User: I have an 85-residue minibinder designed against a probable Brix domain-containing ribosomal biogenesis protein from an unclassified Methanobrevibacter. How does it sit on the target?

Target, possibly a single domain: MLISTSRKPSQKTRKFCKNLAHATGSTSVNRGKMNMRELLLKALEVDEFNLAIVNEIKGNPSRISFYSNKGELLLTVLIGASDASEKMNIAPSQLKIVSEVDELNVLKDILDMDLVDKAEDNYILISKSDDLAAKINFVNKFGDKIDFQIKVKKILEVSND

Starting design: PSLKEQARKAILEKLEEAKAENGGLEVLKELSFKLYDVKVKAEEINVLGVAKYLVKDKNGKLYILEVTAYYENYKVEAQYELDEV

Here is the predicted structure of the unmutated complex.
């Protein structure tokens, strides 16, 4: 997956994108003056097929939109503050997804990862929450949650009508 | 008025502001206009809606104008971004 931003992103948004890229094995690029078509072409140049765009409000990452290689909107999530340390301690390979939130199961296709019923290590955990639509955690190859979490406030469906 | 009604108004007002600030943009097409049902927390930024427009400036240059309504500190506000096509 290629990850980029709206134009003129804050340092907080740039750091969020770098953390997301590291945690998912994806590539983060600066938006610069690229339009959506140029971003999709950039994704092909680096052997990534799907595109994620992170938008911000007042310097805070607030929305992620996921697009296919044809520029079709696949998923949008409204997000809140995420926790992250300066050091992400693992570059996971062949991550799996364990999900309690069916509306986010499409991430298996977006990230090209296996969706499994359970895992002990090396997986993305999508869990239910009382106050959020979901929480997304990352579990390293040692079975430890890394200090990077995405709080999903709302999952937006793509209308076909 | 509801948060959705406030968000709609904030988007439409910000659209007119964006047109004025950029030398009189012409709206060619409304690409999308979405309002969300969200639980709001006053101490956080809460996105309430997003609208996208295809617009043209006085020189004929095309842009995507994206207008976002949000809730912060008991107020509904909006911002816009102008992206070259």
């Amino acid at each position: 997956m290629l990850i980029s931003t709206s134009r003129k992103p804050s340092q907080k948004t740039r750091k969020f994108c770098k953390n997301l890229a590291h945690a998912t094995g994806s590539t983060s690029v600066n938006r610069g003056k690229m339009n959506m078509r140029e971003l999709l072409l950039k994704a092909l140049e680096v052997d990534e097929f799907n595109l994620a765009i992170v938008n911000e409000i007042k310097g805070n990452p607030s929305r992620i939109s996921f697009y296919s290689n044809k520029g079709e909107l696949l998923l949008t999530v409204l997000i809140g503050a995420s926790d992250a340390s300066e050091k992400m301690n693992i570059a996971p390979s062949q991550l799996k997804i364990v999900s309690e939130v069916d509306e986010l199961n499409v991430l298996k296709d977006i990230l090209d990862m296996d969706l499994v019923d359970k895992a002990e290590d090396n997986y993305i955990l999508i869990s239910k929450s009382d106050d959020l639509a979901a929480k997304i955690n990352f579990v390293n190859k040692f079975g430890d949650k890394i200090d990077f979490q995405i709080k999903v406030k709302k999952i937006l469906e793509v209308s076909n009508d | 008025p509801s948060l959705k009604e406030q968000a709609r108004k904030a988007i439409l007002e910000k659209l007119e502001e964006a047109k004025a600030e950029n030398g009189g943009l012409e709206v060619l097409k409304e690409l999308s206009f979405k309002l969300y049902d969200v639980k709001v927390k006053a101490e956080e930024i809460n996105v309430l809606g997003v609208a996208k427009y295809l617009v043209k400036d006085k020189n004929g240059k095309l842009y995507i104008l994206e207008v976002t309504a949000y809730y912060e500190n008991y107020k509904v506000e909006a911002q816009y971004e102008l992206d070259e096509v």

Reply: It binds, in the model, through its strands and loops. Binder Ile45, Thr68, Tyr70 and Gln79 gather around target Ile57, while binder Tyr36 and Val47 rest on target Leu78. The binder's Glu44, Glu66 and Glu72 form salt bridges with the target's Lys153, Arg63 and Lys58, respectively, and its Asp83 pairs with target Arg7 and Arg31.

All structures and effects here are computed, with predicted complexes judged at their interface, and nothing is measured. Each mutant is compared with the reference, the best design so far.

User: What does p.Glu84Phe do to the binder?

Reply: Predicted affinity rises, and this mutant becomes the reference. In a loop near the binder's end, Glu84 only grazes target Arg7 and Asn35, whereas Phe84 lies against both and against Lys33. Binder Val85 gains a backbone hydrogen bond to Asn35, though binder Asp83 loses its salt bridge with Arg7. The ring probably suits the long hydrocarbon stems of arginine and lysine.

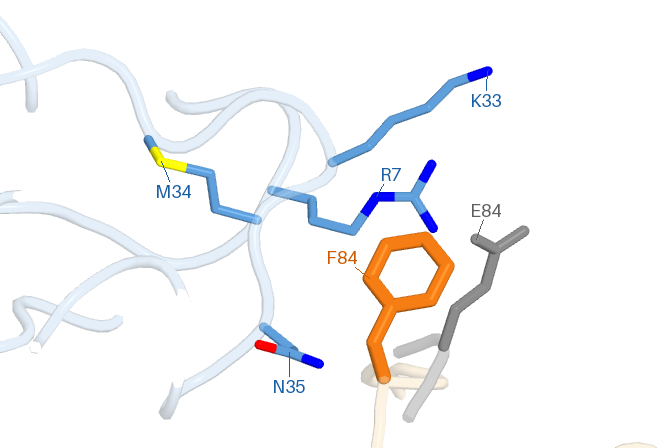
The p.Glu84Phe site, with the old side chain gray, the new one orange, and target Arg7, Lys33, Met34 and Asn35 blue. Only one of the repeated predictions is pictured each time, with dashes for its possible hydrogen bonds; only those that persist from model to model count as bonds in the text.

User: And p.Lys52Arg?

Reply: Predicted affinity is essentially unchanged, so the reference stays. Lys52, on the second strand, just brushes target Tyr67, and arginine finds no lasting contact. The swap keeps the charge at an apparently peripheral position.

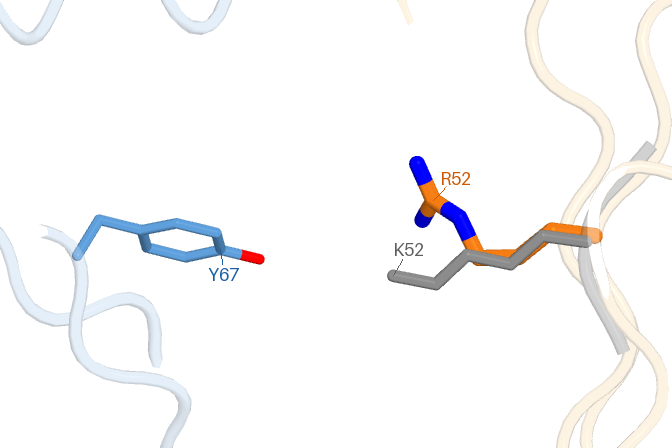
The p.Lys52Arg site with target Tyr67.

User: What about p.Val47Glu/p.Lys52Arg?

Reply: This is expected to be a much stronger binder, and both mutations enter the reference. Val47, also on the second strand, touches target Leu78. Glu47 keeps that contact, reaches target Ile57 and Arg63, and forms a salt bridge with Arg63. Binder Ile45 loses contact with target Asn60, and binder Val50 eases off Arg63. Arg52 still has no steady partner and changed little alone, so the gain most likely comes from position 47.

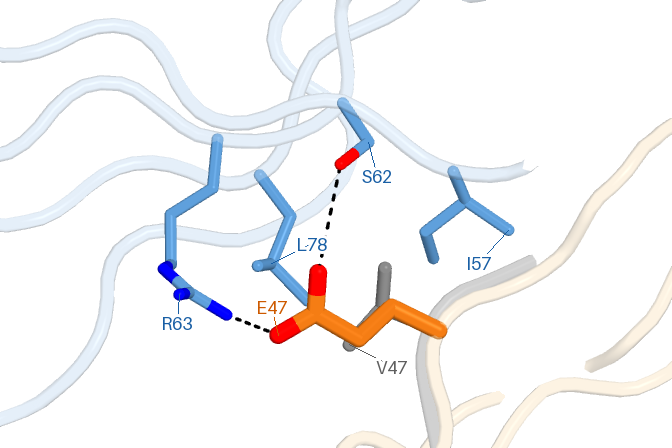
The p.Val47Glu site with target Ile57, Ser62, Arg63 and Leu78.

User: What happens with p.Glu47Ala?

Reply: Predicted affinity holds about level, and Glu47 stays. Alanine touches only target Leu78, giving up Ile57 and Arg63. Elsewhere, binder Asp83 settles against target Arg7, and binder Glu72 loses its packing on target Lys58. The salt bridge at position 47 therefore looks dispensable, and the earlier gain may owe more to removing valine.

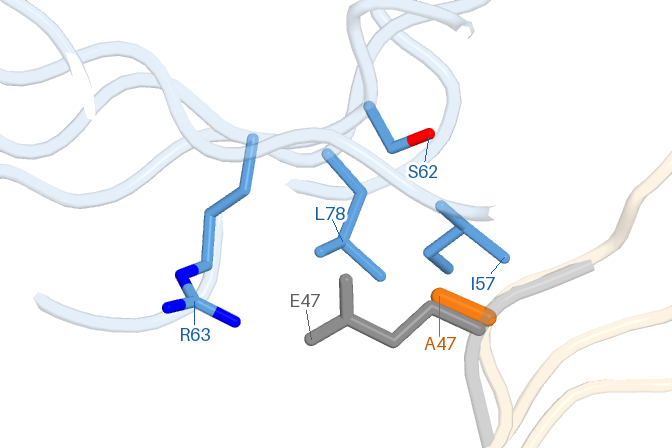
The p.Glu47Ala site with target Ile57, Ser62, Arg63 and Leu78.

User: How does p.Tyr70Arg/p.Phe84Val fare?

Reply: It is computed to be strongly unfavorable, with no reliable placement on the target. In the reference, third-strand Tyr70 covers target Ile57 and Lys58, and Phe84 covers target Arg7 and Lys33. Both rings disappear, and arginine could repel Lys58, but the two effects cannot be separated.

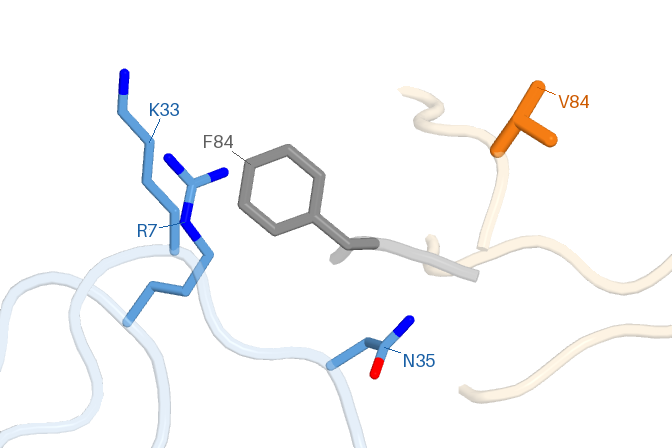
The p.Phe84Val site, overlaid on the reference pose, with target Arg7, Lys33 and Asn35.

User: And p.Glu72Gln/p.Leu82Lys?

Reply: Predicted affinity hardly moves, and neither mutation is kept. On the third strand, Gln72 replaces glutamate's packing and salt bridge at target Lys58 with a hydrogen bond. On the fourth, Leu82 makes a backbone hydrogen bond to target Arg7, which Lys82 merely skims. A neutral polar partner seems adequate for Lys58, at least in this pairing.

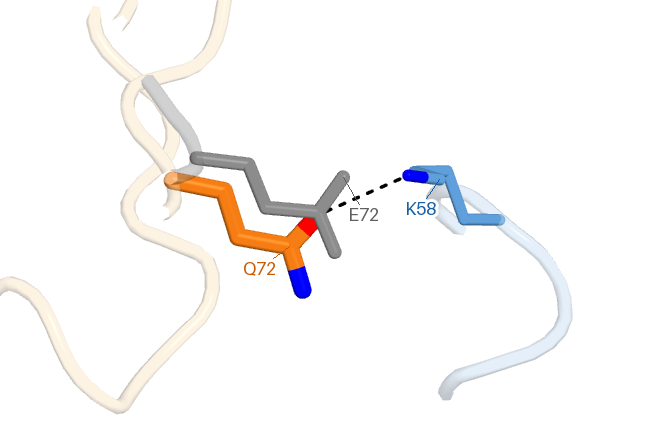
The p.Glu72Gln site with target Lys58.

User: What does p.Gln79Glu/p.Glu81Asp do?

Reply: It is expected to bind about as well as the reference, which stands. Both positions lie on the fourth strand. Gln79 rests on target Ile57 and hydrogen-bonds to the backbone of target Glu56 and Lys58, and Glu79 keeps all but the Glu56 bond. The shorter Asp81 only grazes target Ser6 and Arg7, where Glu81 leans on Ser6. Binder Glu72 also loses its packing on Lys58. These modest losses appear tolerable.

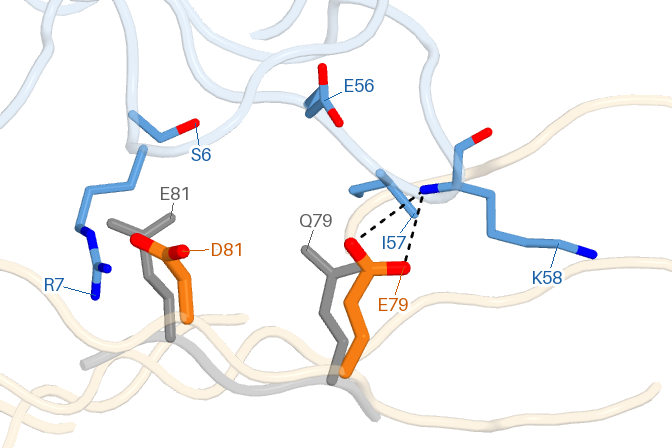
The p.Gln79Glu/p.Glu81Asp sites with target Ser6, Arg7, Glu56, Ile57 and Lys58.

User: What about p.Lys34Asn?

Reply: The mutation is computed to be roughly neutral and is not adopted. First-strand Lys34 lies against target Asp161 and forms a salt bridge with it, while asparagine has no consistent partner. Asp161 is the last residue of the target chain, and a pairing with a possibly mobile end may be worth little.

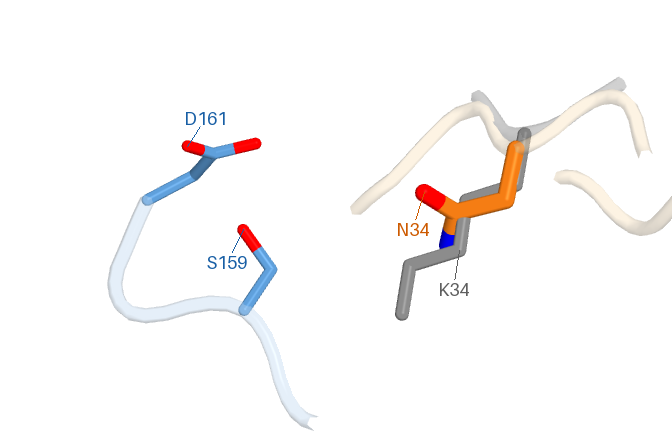
The p.Lys34Asn site with target Ser159 and Asp161.

User: And p.Glu72Pro?

Reply: Predicted affinity falls sharply, and no dependable bound arrangement emerges. Proline cannot reproduce glutamate's salt bridge with target Lys58. It also lacks a backbone amide hydrogen and restricts the chain, so it may distort the third strand.

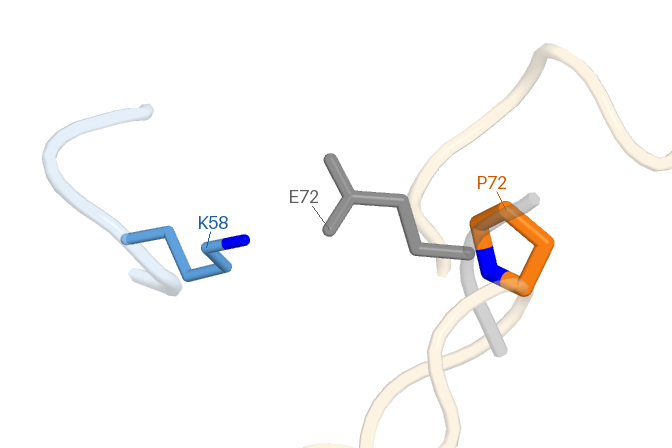
The p.Glu72Pro site, overlaid on the reference pose, with target Lys58.

User: How does p.Glu47Ile compare?

Reply: It is expected to be a far weaker binder. Isoleucine touches target Ile57, Ser62 and Leu78 but loses Arg63, while binder Ile45 regains target Asn60. The missing salt bridge is an insufficient explanation, since alanine lacks it too. Isoleucine and valine both branch at the beta carbon, which suggests that bulk near the backbone fits poorly here.

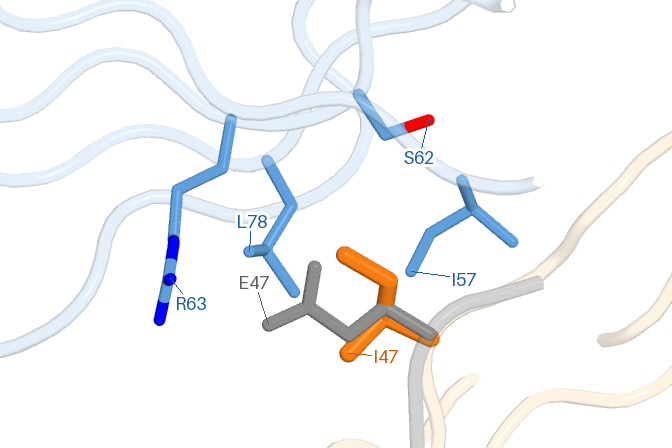
The p.Glu47Ile site with target Ile57, Ser62, Arg63 and Leu78.

User: What happens with p.Glu66Arg/p.Gln79Leu?

Reply: Predicted affinity is much lower. Third-strand Glu66 pairs with target Arg63, whereas Arg66 has the same charge as that residue and only brushes target Asn55. Leu79 still touches target Ile57, but its side chain cannot hydrogen-bond to the backbone of Glu56 and Lys58. Binder Val50 moves against Arg63, while binder Glu47 and Glu72 lose their packing on Arg63 and Lys58, respectively. Either mutation, or both, could be responsible.

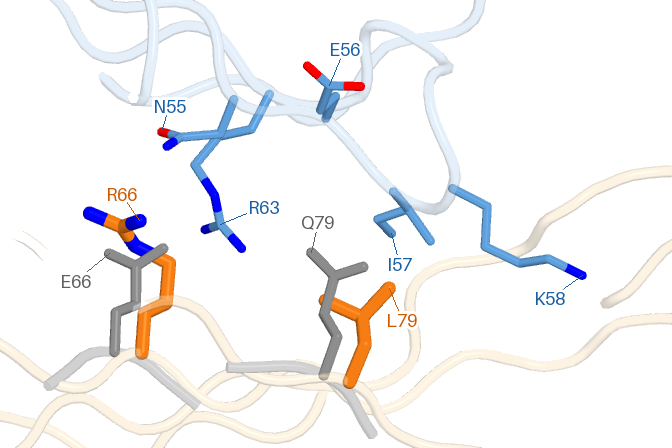
The p.Glu66Arg/p.Gln79Leu sites with target Asn55, Glu56, Ile57, Lys58 and Arg63.

User: And p.Glu47Arg?

Reply: This is computed to be highly unfavorable, and the binder's position becomes uncertain. Glu47 fits among target Ile57, Arg63 and Leu78. Arginine would bring a large, positive side chain beside Arg63, so crowding and repulsion are plausible causes.

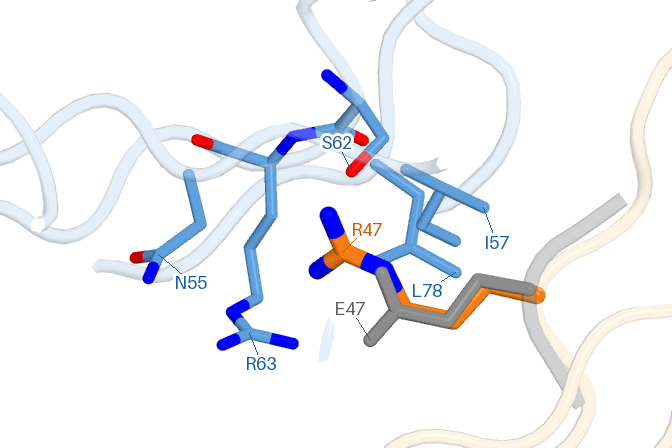
The p.Glu47Arg site, overlaid on the reference pose, with target Asn55, Ile57, Ser62, Arg63 and Leu78.

User: What does p.Asp37Ser do?

Reply: Predicted affinity stays about the same, as does the reference. This loop residue hydrogen-bonds to target Lys154 through its backbone, and serine does likewise, which probably explains the tolerance. Binder Glu72 loses its packing on target Lys58 without evident cost.

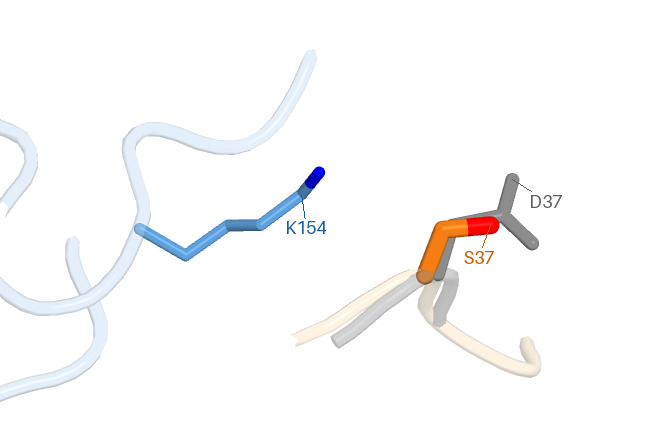
The p.Asp37Ser site with target Lys154.

User: What about p.Val38Glu/p.Asp83Trp?

Reply: The mutant is expected to be a weaker binder. Loop residue Val38 nestles against target Lys154, while Glu38 makes only glancing contact with it and with target Leu78. On the fourth strand, Trp83 lies against target Ser6 and Arg31 but gives up aspartate's salt bridge with Arg31. The new packing seems not to repay the losses, though neither mutation is isolated.

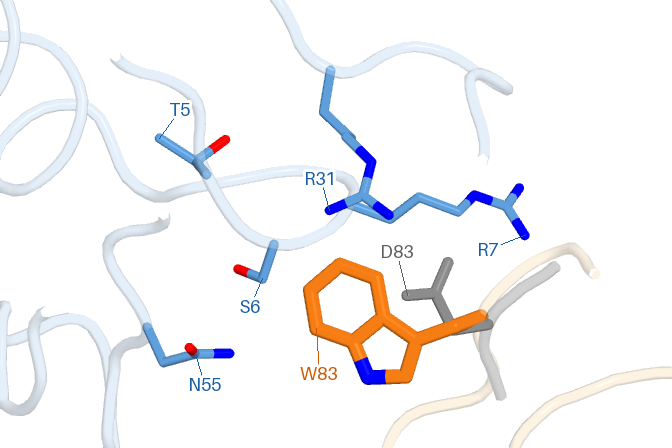
The p.Asp83Trp site with target Thr5, Ser6, Arg7, Arg31 and Asn55.

User: And p.Val50Ala?

Reply: Predicted affinity falls steeply, and the complex cannot be modelled with confidence. Second-strand Val50 has only marginal contact with target Arg63, so the contacts do not explain this. Valine favors strands more than alanine does and may support the binder's own sheet.

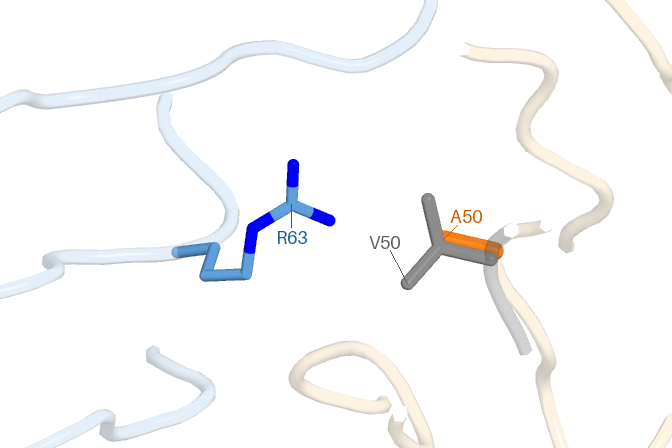
The p.Val50Ala site, overlaid on the reference pose, with target Arg63.

User: How does p.Glu72Arg fare?

Reply: It is computed to be unfavorable. Glutamate's salt bridge with target Lys58 gives way to a positive charge close to that lysine, and binder Ile45 also loses contact with it. Since the mutant carrying neutral glutamine holds level, repulsion probably matters more than the missing bridge.

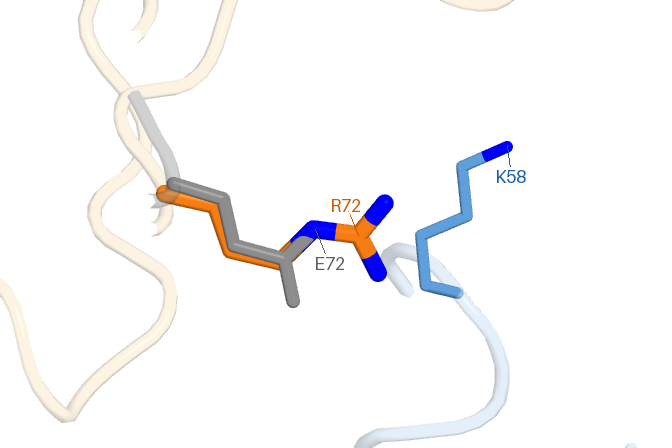
The p.Glu72Arg site with target Lys58.

User: What happens with p.Glu81Arg/p.Phe84Leu?

Reply: Predicted affinity is far lower. Arg81 keeps glutamate's contact with target Ser6 and adds a hydrogen bond to target Asn55, but brings positive charge to a basic region. Leu84 only skims target Arg7 and Asn35, losing the ring's packing on Arg7 and Lys33. That fits a preference for an aromatic residue at 84, although Arg81 may share the blame.

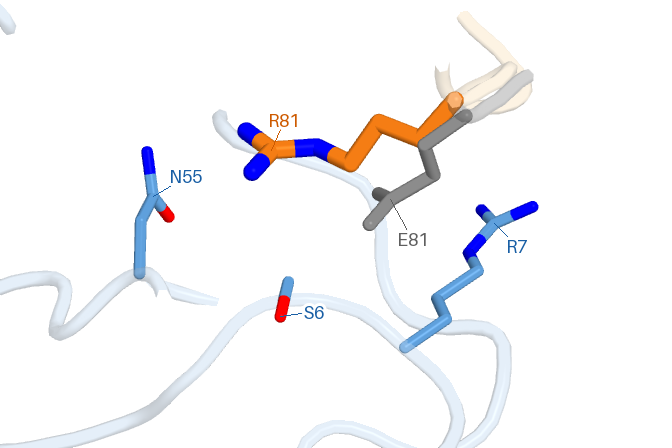
The p.Glu81Arg site with target Ser6, Arg7 and Asn55.

User: And p.Gln79Asn?

Reply: Predicted affinity falls. Asparagine keeps the amide but is a carbon shorter. It loses glutamine's hydrogen bonds to the backbone of target Glu56 and Lys58, and hardly reaches Ile57 or Lys58. Length appears to matter, consistent with the tolerated mutant carrying the equally long glutamate.

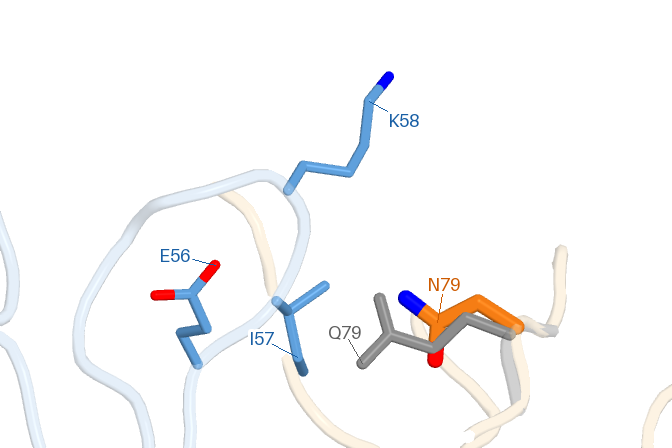
The p.Gln79Asn site with target Glu56, Ile57 and Lys58.

User: Which design comes out best, and what does this target want from a binder?

Reply: The best is p.Val47Glu/p.Lys52Arg/p.Glu84Phe, with a confidently modelled interface and much higher predicted affinity than the starting design.

Final design: PSLKEQARKAILEKLEEAKAENGGLEVLKELSFKLYDVKVKAEEINELGVARYLVKDKNGKLYILEVTAYYENYKVEAQYELDFV

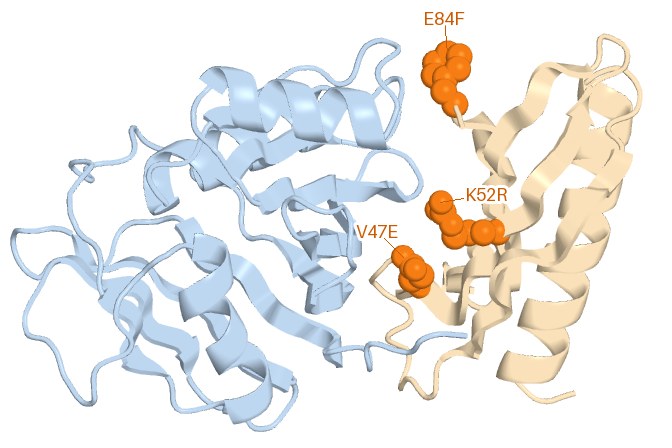
The whole final complex, with the target pale blue, the binder pale orange, and side chains that differ from the start as orange spheres.

The predictions favor a binder that covers target Ile57 and Leu78 and meets the surrounding basic residues with acidic, polar or aromatic side chains. Binder Tyr36, Ile45, Thr68 and Tyr70 supply much of that cover, though their individual contributions are untested.

At binder position 47, they favor glutamate or alanine over valine, isoleucine or arginine. At 84, they favor phenylalanine against target Arg7 and Lys33. Position 79 suits a polar side chain long enough to reach the target backbone at Lys58, and position 72 suits glutamate or, apparently, glutamine. Val50 is worth keeping despite its slight contact. Paired mutations suggest, less firmly, keeping Val38, Tyr70 and the acidic residues at 66, 81 and 83, while positions 34, 37 and 52 accept the substitutions tried.

The predictions argue against positive charge facing target Lys58 or Arg63, beta-branching at binder position 47, proline at 72, and shorter side chains at 50 and 79.